Student: The target is a plasmid stabilization system protein from the Microgenomates group. The site spans strands and neighbouring helices and loops, and the binder is an antibody Fv.

Target: MSEIDEPIYHVFFTKTSHKQYQKLDKLTQKKVDKAILRLQESPNQPNTERLVGHPEAGYRYRIGNYRMLFDIYPDNEIYILHIWPRGKDYKK

Starting binder: VH: QVQLVESGGGVVQPGRSLRLSCAASGFTFRRYIMHWVRQAPGKGLEWVAVIMSYEKFKYYADSVKGRFTISRDNSKNTLYLQMNSLRAEDTAVYYCARNEGRSSLFLHAFDIWGQGTMVTVSS VL: DIQMTQSPSTLSASVGDRVTITCRASQSINNYLAWYQQKPGKAPKLLIYKASNLQSGVPLRFSGSGSGTEFTLTISSLQPDDFATYYCQQSDFDSTFGQGTKVEIK

Modelled complex:
Amino acid sequence: MSEIDEPIYHVFFTKTSHKQYQKLDKLTQKKVDKAILRLQESPNQPNTERLVGHPEAGYRYRIGNYRMLFDIYPDNEIYILHIWPRGKDYKK
Amino acid sequence: QVQLVESGGGVVQPGRSLRLSCAASGFTFRRYIMHWVRQAPGKGLEWVAVIMSYEKFKYYADSVKGRFTISRDNSKNTLYLQMNSLRAEDTAVYYCARNEGRSSLFLHAFDIWGQGTMVTVSS
Amino acid sequence: DIQMTQSPSTLSASVGDRVTITCRASQSINNYLAWYQQKPGKAPKLLIYKASNLQSGVPLRFSGSGSGTEFTLTISSLQPDDFATYYCQQSDFDSTFGQGTKVEIK
Repeated sequence: MSEIDEPIYHVFFTKTSHKQYQKLDKLTQKKVDKAILRLQESPNQPNTERLVGHPEAGYRYRIGNYRMLFDIYPDNEIYILHIWPRGKDYKK
Repeated sequence: QVQLVESGGGVVQPGRSLRLSCAASGFTFRRYIMHWVRQAPGKGLEWVAVIMSYEKFKYYADSVKGRFTISRDNSKNTLYLQMNSLRAEDTAVYYCARNEGRSSLFLHAFDIWGQGTMVTVSS
Repeated sequence: DIQMTQSPSTLSASVGDRVTITCRASQSINNYLAWYQQKPGKAPKLLIYKASNLQSGVPLRFSGSGSGTEFTLTISSLQPDDFATYYCQQSDFDSTFGQGTKVEIK
């Protein structure tokens, strides 16, 4: 990665989401890596859904059978809060 | 030139408090994850705490959780460690350290360290 | 939590020797491992990150290898500047250092 080409958004894992990422199989990790690259350009992606009234996160990104939950903070910072199997957000 | 300079160390009695400061210069401080690491005299390194680029996200070693608070003021390029309820085992040189890179996607290795400030907790 | 164990604790060597220091993690840490050098009275200096990547400005005689639970720092030809204490670190959120390896002049 070139030091000259800064991403527009800076994407971070939290401790929790990093552990969740590490437990994924390699194919799913690669899909998450690709999603992170897209989020670095913009959170407004086809796979992104804004979550209204959800206590867990403000946004959700669809990755196959998983959902990547994230929030957007000042200065173009995105924090990945969770990476959960599909359906966890809807069961209670 | 990239530099970190700690201050605020000293000799205090058990149960007292100290606040350490770490002044950063030569880099875009607000973009970097920052850490505190300590070293008791004649002993190895012990990680203490991390604060992410966004100050809400903080994590602590079990040995200090509930007693120490890490914080940052990005407008002053300064990292802090508030140390309450100090114990003799907190006696150490305290280093501030910069996380390499500006993203936590890969690592929490420490590429820039300050010179350290000594905290001695004794009666 | 993960424990990091270094071996040996102390190593005596001569200038020109090939030096190998081993670090073992109590469970897999993938390649989230860093190596540091520390001289008396000074702050640690990062040598290796992500198990095998040489930090900018570090001499080419230093190298790192390993993944999972076993990691090695190698100095191909020891120089006078290399007598120091070396630490491995699980370079993750729950950062943990090994106990250190002191490299002394023989």

Tutor: Every structure and binding outcome here is computed, and none is measured. H: and L: mark the binder's heavy and light chains, numbered sequentially; unprefixed residues are the target's. Initially, CDR-H2 lies against F12, T14, Y73, Y79 and L81, while CDR-L3 meets T14, K15, H18 and Q22. Each step mutates the incumbent, the best design so far, and only improvements carry forward.

Student: Is H:F57M/L:F93M likely to make the binder stickier?

Tutor: No, it is predicted to be far less sticky. H:F57 rests against T14, Y73, Y79 and L81, and L:F93 against T14, K15 and H18. The variant has no reliable placement. Flexible methionines may replace flat rings poorly, but neither mutation is isolated.

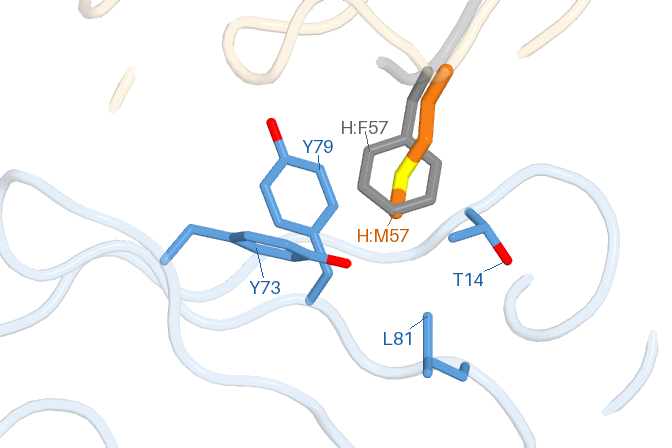
H:F57M beside T14, Y73, Y79 and L81, with the old side chain gray, the new orange and target residues blue. Only one of the repeated predictions is pictured each time, with dashes for its possible hydrogen bonds; the description keeps to bonds found in a majority of the models.

Student: Could H:Y59R/L:D92R weaken the interaction?

Tutor: Yes, the predicted weakening is large. H:Y59 hydrogen-bonds to the K15 backbone, and L:D92 to H18 and Q22. The arginines' contacts are uncertain, though added positive charge near K15 could be unfavorable.

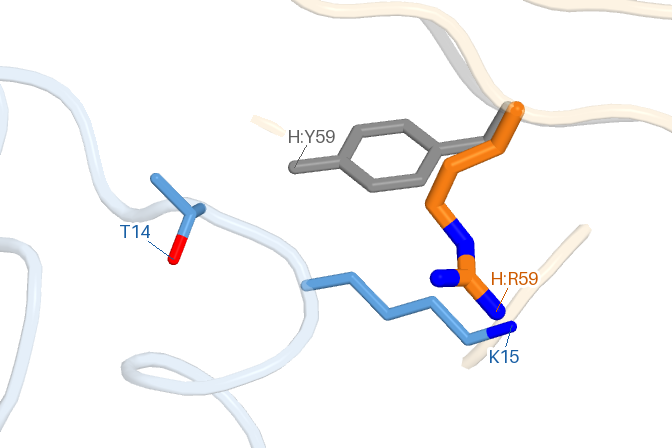
H:Y59R overlaid on the incumbent's pose, near T14 and K15.

Student: Does H:R102S/H:S104N push affinity up or down?

Tutor: Neither direction, the predictions suggest. H:R102 gives up its salt bridge with E6, H:S104 only grazes F12 and F13, and neither replacement makes lasting contact. L:Y32 also loses its packing against H18. These contacts seem dispensable here.

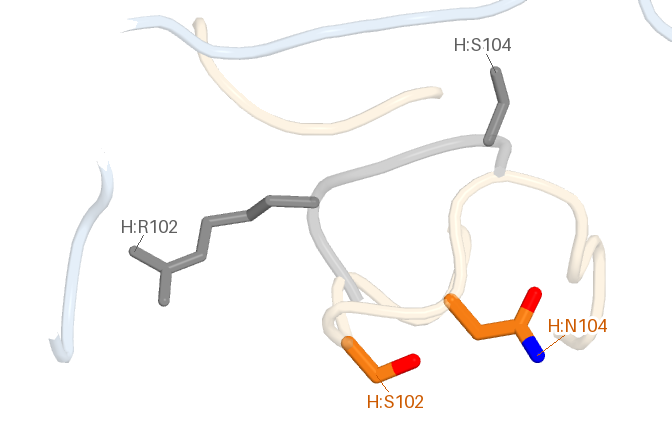
H:R102S/H:S104N, with the incumbent overlaid on the new pose.

Student: Should H:S53T be considered a gain-of-binding variant?

Tutor: Yes, it gains predicted binding and becomes the incumbent. Like serine, this CDR-H2 threonine touches F12 and hydrogen-bonds to E77 and Y79, with its backbone also bonding to Y79. The unchanged contacts don't explain the gain; perhaps the added methyl steadies the hydroxyl.

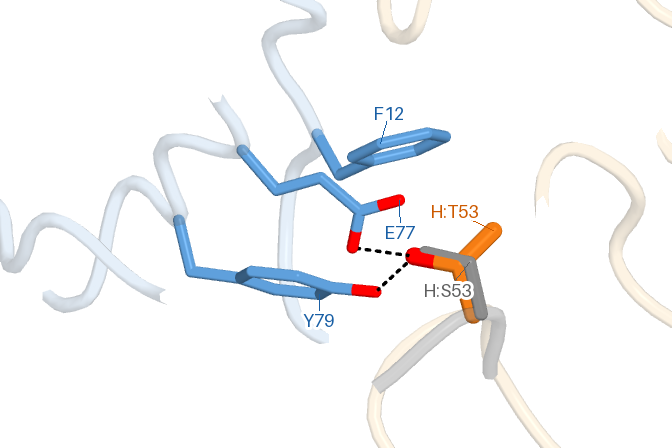
H:S53T among F12, E77 and Y79.

Student: Is H:T53I/H:Y59I/L:Y32F/L:F93M likely to make it stickier?

Tutor: No, computed binding is far weaker, and the variant cannot be placed with confidence. It lacks the hydroxyls that H:T53 offers E77 and Y79, H:Y59 offers K15, and L:Y32 offers H18, as well as the L:F93 ring. Any of these losses might contribute.

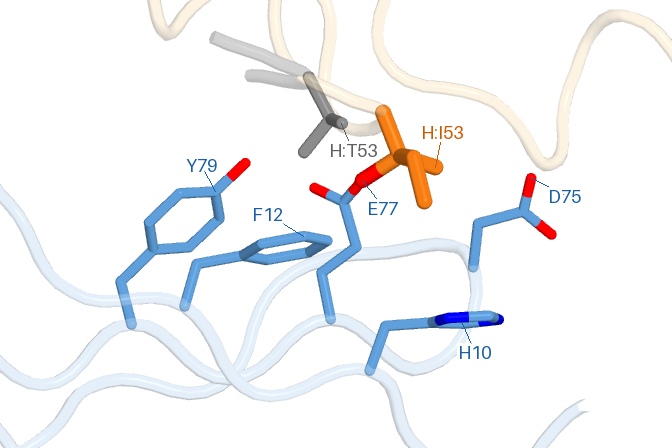
H:T53I near H10, F12, E77 and Y79.

Student: Could H:L105M weaken the interaction?

Tutor: Unlikely; predicted binding stays similar, so leucine remains. This CDR-H3 side chain exchanges packing against F13 and I36 for packing against V11, apparently an even hydrophobic trade.

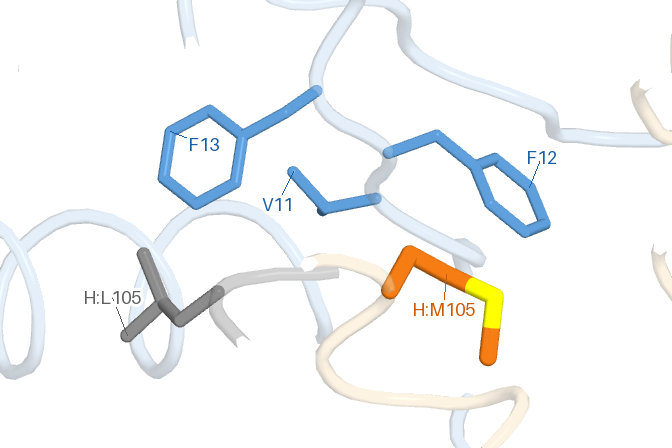
H:L105M near V11, F12 and F13, with the incumbent overlaid on the new pose.

Student: Which way does H:F57V push affinity?

Tutor: Down, and sharply, in the prediction. Phenylalanine spans T14, Y73, Y79 and L81, whereas valine reaches only Y79. As a lone mutation, this suggests that being hydrophobic is not enough: the side chain must also cover the patch.

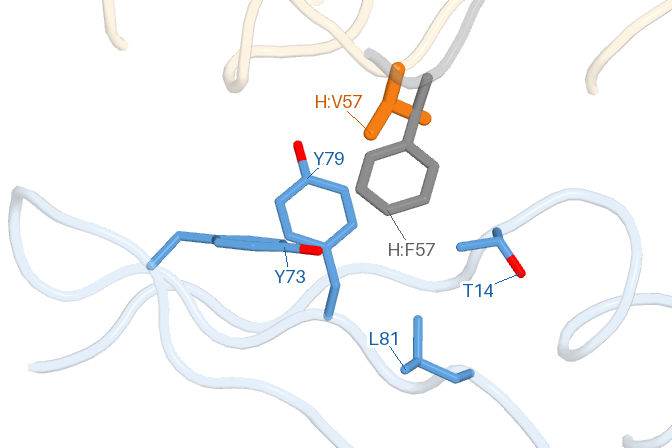
H:F57V beside T14, Y73, Y79 and L81.

Student: Does L:F93S count as a gain-of-binding variant?

Tutor: No, it loses predicted binding. The CDR-L3 ring lies along T14, K15 and H18, while serine holds no lasting contact. Even polar residues offer carbon surfaces, which serine is probably too small to cover.

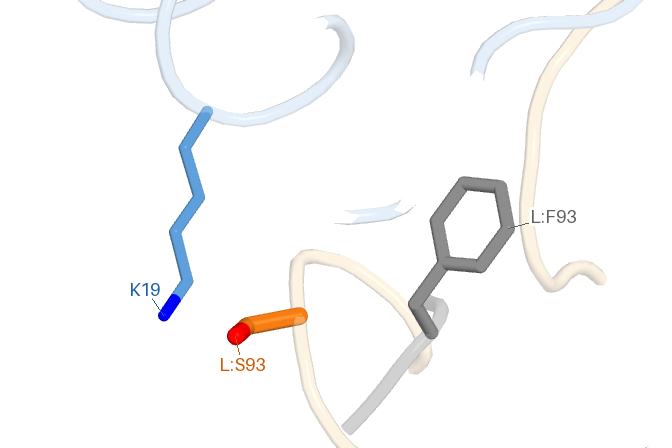
L:F93S near K19, with the incumbent overlaid on the new pose.

Student: Would H:R30I/H:T53I/H:Y54F/L:D94E make the binder stickier?

Tutor: No, it is expected to be much less sticky. H:I30 cannot keep arginine's salt bridge to D75, and H:I53 touches F12 and E77 without threonine's hydrogen bonds. H:R31 also loses its bonds to D75 and E77, and H:Y59 its bond to K15. H:F54 and L:E94 preserve their predecessors' contacts, so the broken polar network is a plausible cause.

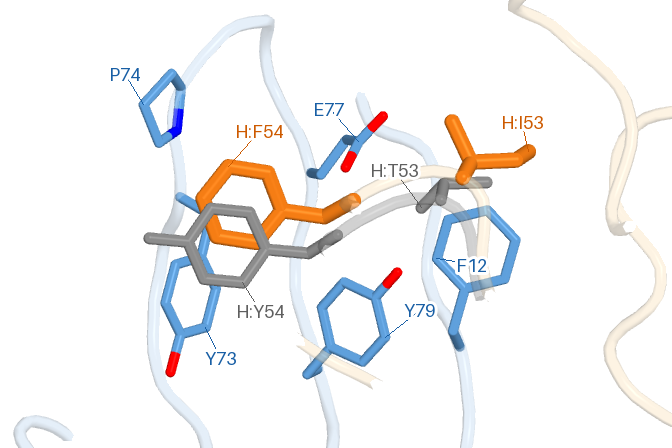
H:T53I/H:Y54F near F12, Y73, E77 and Y79.

Student: Could H:Y59F/L:D94E loosen the interaction?

Tutor: Yes, modelled binding weakens greatly. H:F59 still leans on K15 but has no hydroxyl for its backbone, while L:E94 keeps the K15 salt bridge. New packing of H:L105 on V11 and H:F106 on F13 doesn't compensate. I suspect the missing hydrogen bond, although the longer acid may share the blame.

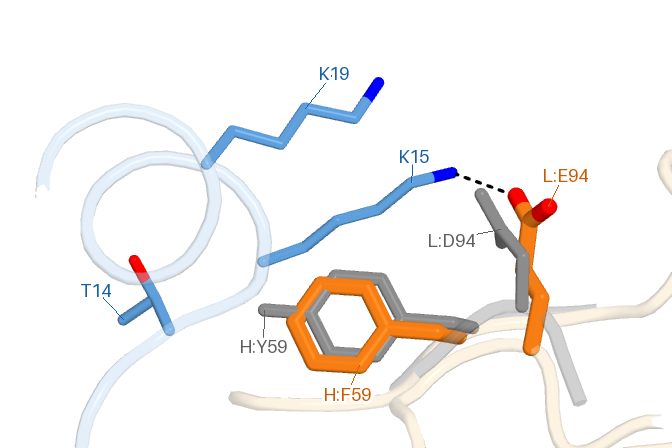
H:Y59F/L:D94E around T14, K15 and K19.

Student: In your opinion, does H:L105F/L:Y32T move affinity up or down?

Tutor: Neither, as modelled. H:F105 meets F13 and I36 just as leucine does. In CDR-L1, L:T32 gives up tyrosine's contacts with H18 and Q22. Either both mutations matter little or their effects cancel.

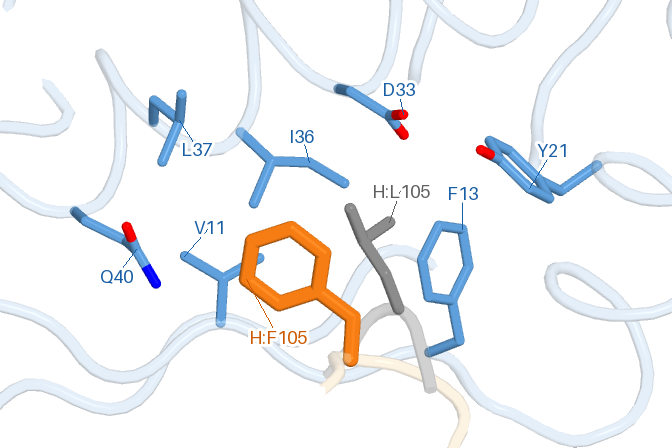
H:L105F near V11, F13, Y21 and I36.

Student: Is H:T53F/H:S104L/H:L105W/L:Q55M a gain-of-binding variant?

Tutor: No, the predicted loss is large, and no dependable pose emerges. In the incumbent, H:T53 bonds to E77 and Y79, H:S104 touches F12, H:L105 meets F13 and I36, and L:Q55 has no stable contact. The bulkier heavy-chain residues may crowd the interface.

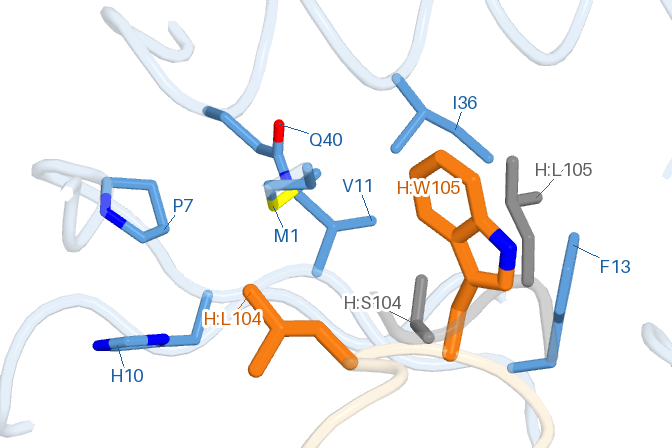
H:S104L/H:L105W near H10, V11, F13 and I36.

Student: Is H:R102I/L:Y49F likely to add stickiness?

Tutor: No, predicted binding is about unchanged. H:R102 has no persistent contact in this incumbent, and isoleucine picks up packing against E6 to no evident benefit. Neither residue at framework position L:49 engages the target steadily.

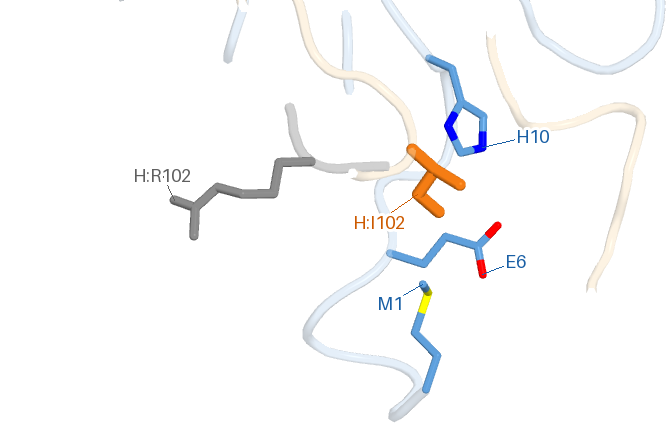
H:R102I near M1, E6 and H10, with the incumbent overlaid on the new pose.

Student: Might H:I33V/H:T53R weaken the interaction?

Tutor: Yes, it is predicted to. H:V33, in CDR-H1, loses isoleucine's contact with F12. H:R53 trades threonine's side-chain hydrogen bonds for a salt bridge to E77 and reaches H10, while H:R31 loses its hold on H10, D75 and E77. The arginines may compete, so a new salt bridge need not be a net gain.

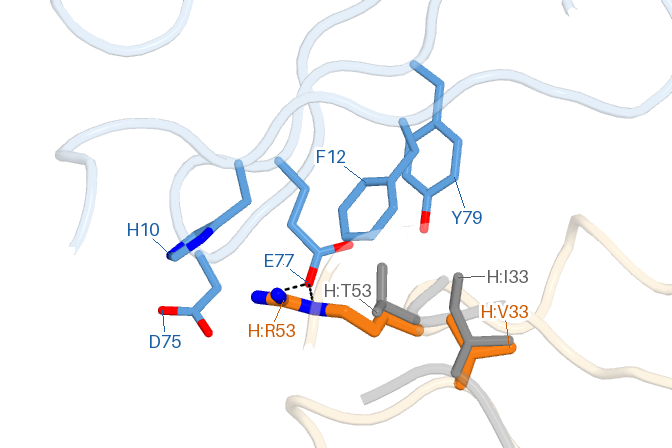
H:I33V/H:T53R near H10, F12, D75, E77 and Y79.

Student: Does H:K56R/H:F57H/H:S104A/L:D94I raise or lower affinity?

Tutor: It lowers predicted affinity. H:H57 hydrogen-bonds to Y73 but packs only against Y79, and L:I94 touches K15 without a salt bridge. The H:R30 bridge to D75 and H:L105 packing on F13 also disappear. These losses seem to outweigh H:A104's new backbone bond with V11 and added contact with F13 and I36. Position H:56 merely brushes Y73 either way.

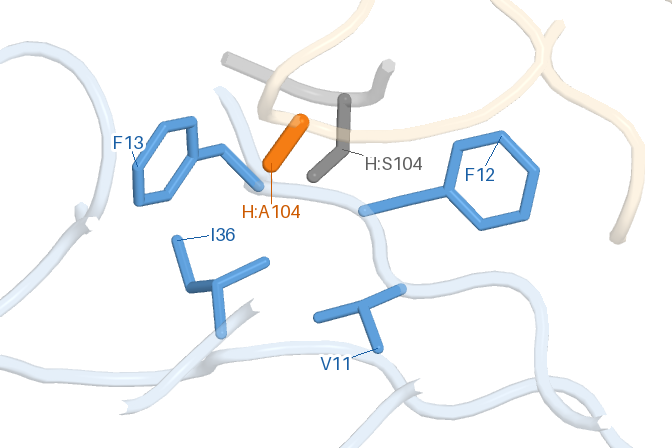
H:S104A beside V11, F12, F13 and I36.

Student: Should H:R31Y/H:Y54E be considered a gain-of-binding variant?

Tutor: Yes, it gains computed binding and is the new incumbent. The mutated residues' contacts don't explain why. H:Y31 rests on D75, giving up arginine's hydrogen bond there, its E77 salt bridge and its H10 packing. H:E54 keeps tyrosine's contacts with Y73 and Y79 but brings a like charge near E77. The benefit may lie in CDR-H3, where H:R102 now meets H10, and H:L105 meets V11 and F12.

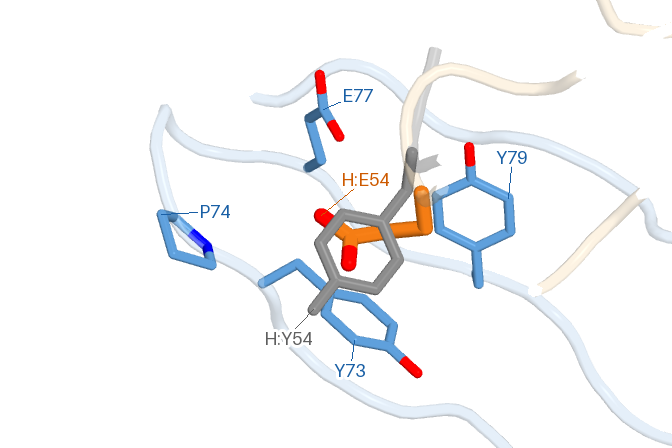
H:Y54E near Y73, P74, E77 and Y79.

Student: Is H:I33V/H:F57Y/H:E100Y/H:S104V likely to make the binder stickier?

Tutor: Yes, it is predicted to be stickier and takes over as incumbent. H:Y57 keeps phenylalanine's packing and adds a hydrogen bond to Y73. H:V33 retains F12, H:V104 settles against that ring where serine only skims it, and H:100 still lacks lasting contact. H:S103 now bonds to H10, and the H:L105 backbone pairs with those of V11 and F13. Meanwhile H:L105 leaves F12, L:D92 loses its H18 hydrogen bond, and L:D94 its K15 salt bridge. No single mutation can take the credit.

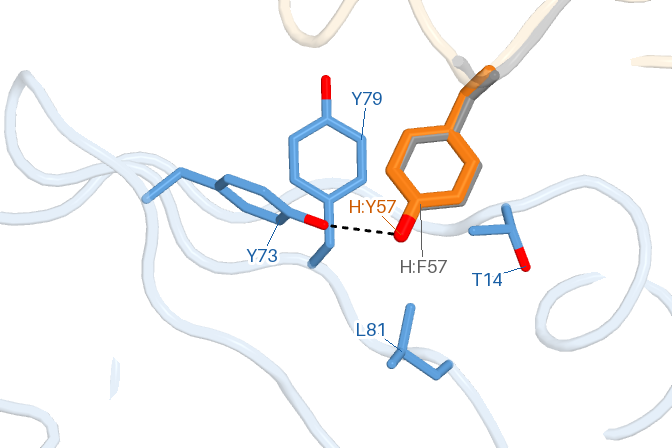
H:F57Y beside T14, Y73, Y79 and L81.

Student: Could H:Y57A weaken the interaction?

Tutor: Yes, predicted binding falls steeply, leaving no trustworthy pose. Alanine's methyl presumably cannot replace a ring that covers T14, Y73, Y79 and L81, and it offers Y73 no hydroxyl. This agrees with the valine result.

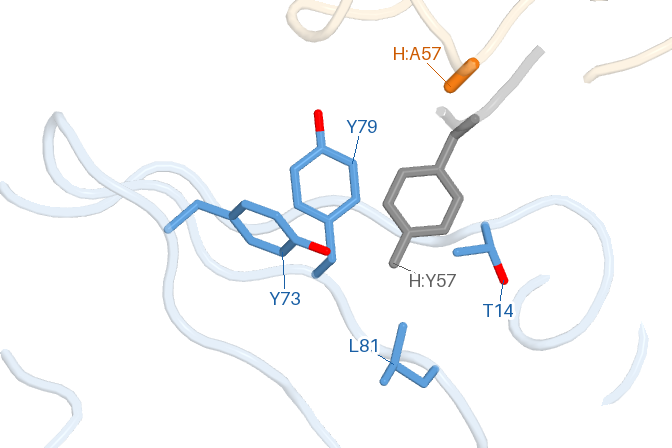
H:Y57A beside T14, Y73, Y79 and L81.

Student: Which design is best overall?

Tutor: The one carrying H:R31Y/H:I33V/H:S53T/H:Y54E/H:F57Y/H:E100Y/H:S104V, with its light chain unchanged. It is predicted to bind far better than the start, through a confidently modelled interface.

Final binder: VH: QVQLVESGGGVVQPGRSLRLSCAASGFTFRYYVMHWVRQAPGKGLEWVAVIMTEEKYKYYADSVKGRFTISRDNSKNTLYLQMNSLRAEDTAVYYCARNYGRSVLFLHAFDIWGQGTMVTVSS VL: DIQMTQSPSTLSASVGDRVTITCRASQSINNYLAWYQQKPGKAPKLLIYKASNLQSGVPLRFSGSGSGTEFTLTISSLQPDDFATYYCQQSDFDSTFGQGTKVEIK

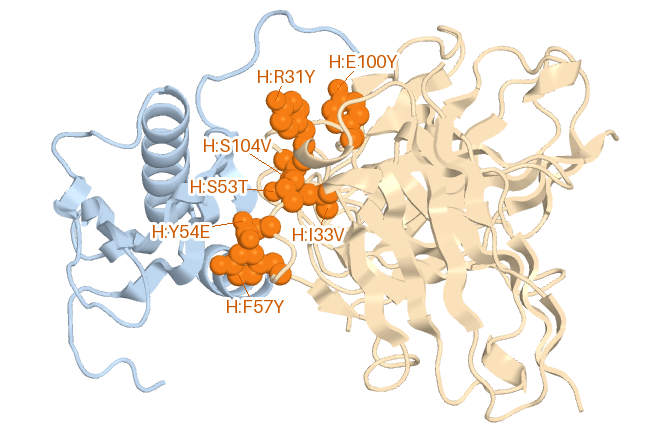
The whole final complex, with the target pale blue, the binder pale orange and side chains that differ from the start as orange spheres.

Student: What does this target want from a binder?

Tutor: The predictions favor phenylalanine or tyrosine at H:57 to cover T14, Y73, Y79 and L81, threonine at H:53 to bond with E77 and Y79, and phenylalanine at L:93 along T14, K15 and H18. Single mutations support the importance of each position.

Less directly, they favor tyrosine at H:59 for the K15 backbone, hydrophobic side chains at H:33, H:52 and H:104 around F12, and a CDR-H3 backbone that pairs with V11 and F13. H:102 appears permissive, and H:105 accepts leucine, methionine or phenylalanine.

They argue against shrinking the rings at H:57 or L:93. On the weaker evidence of combined mutations, they also disfavor larger side chains lacking a hydroxyl at H:53, removing the H:59 hydroxyl, and placing arginines near K15 and H18.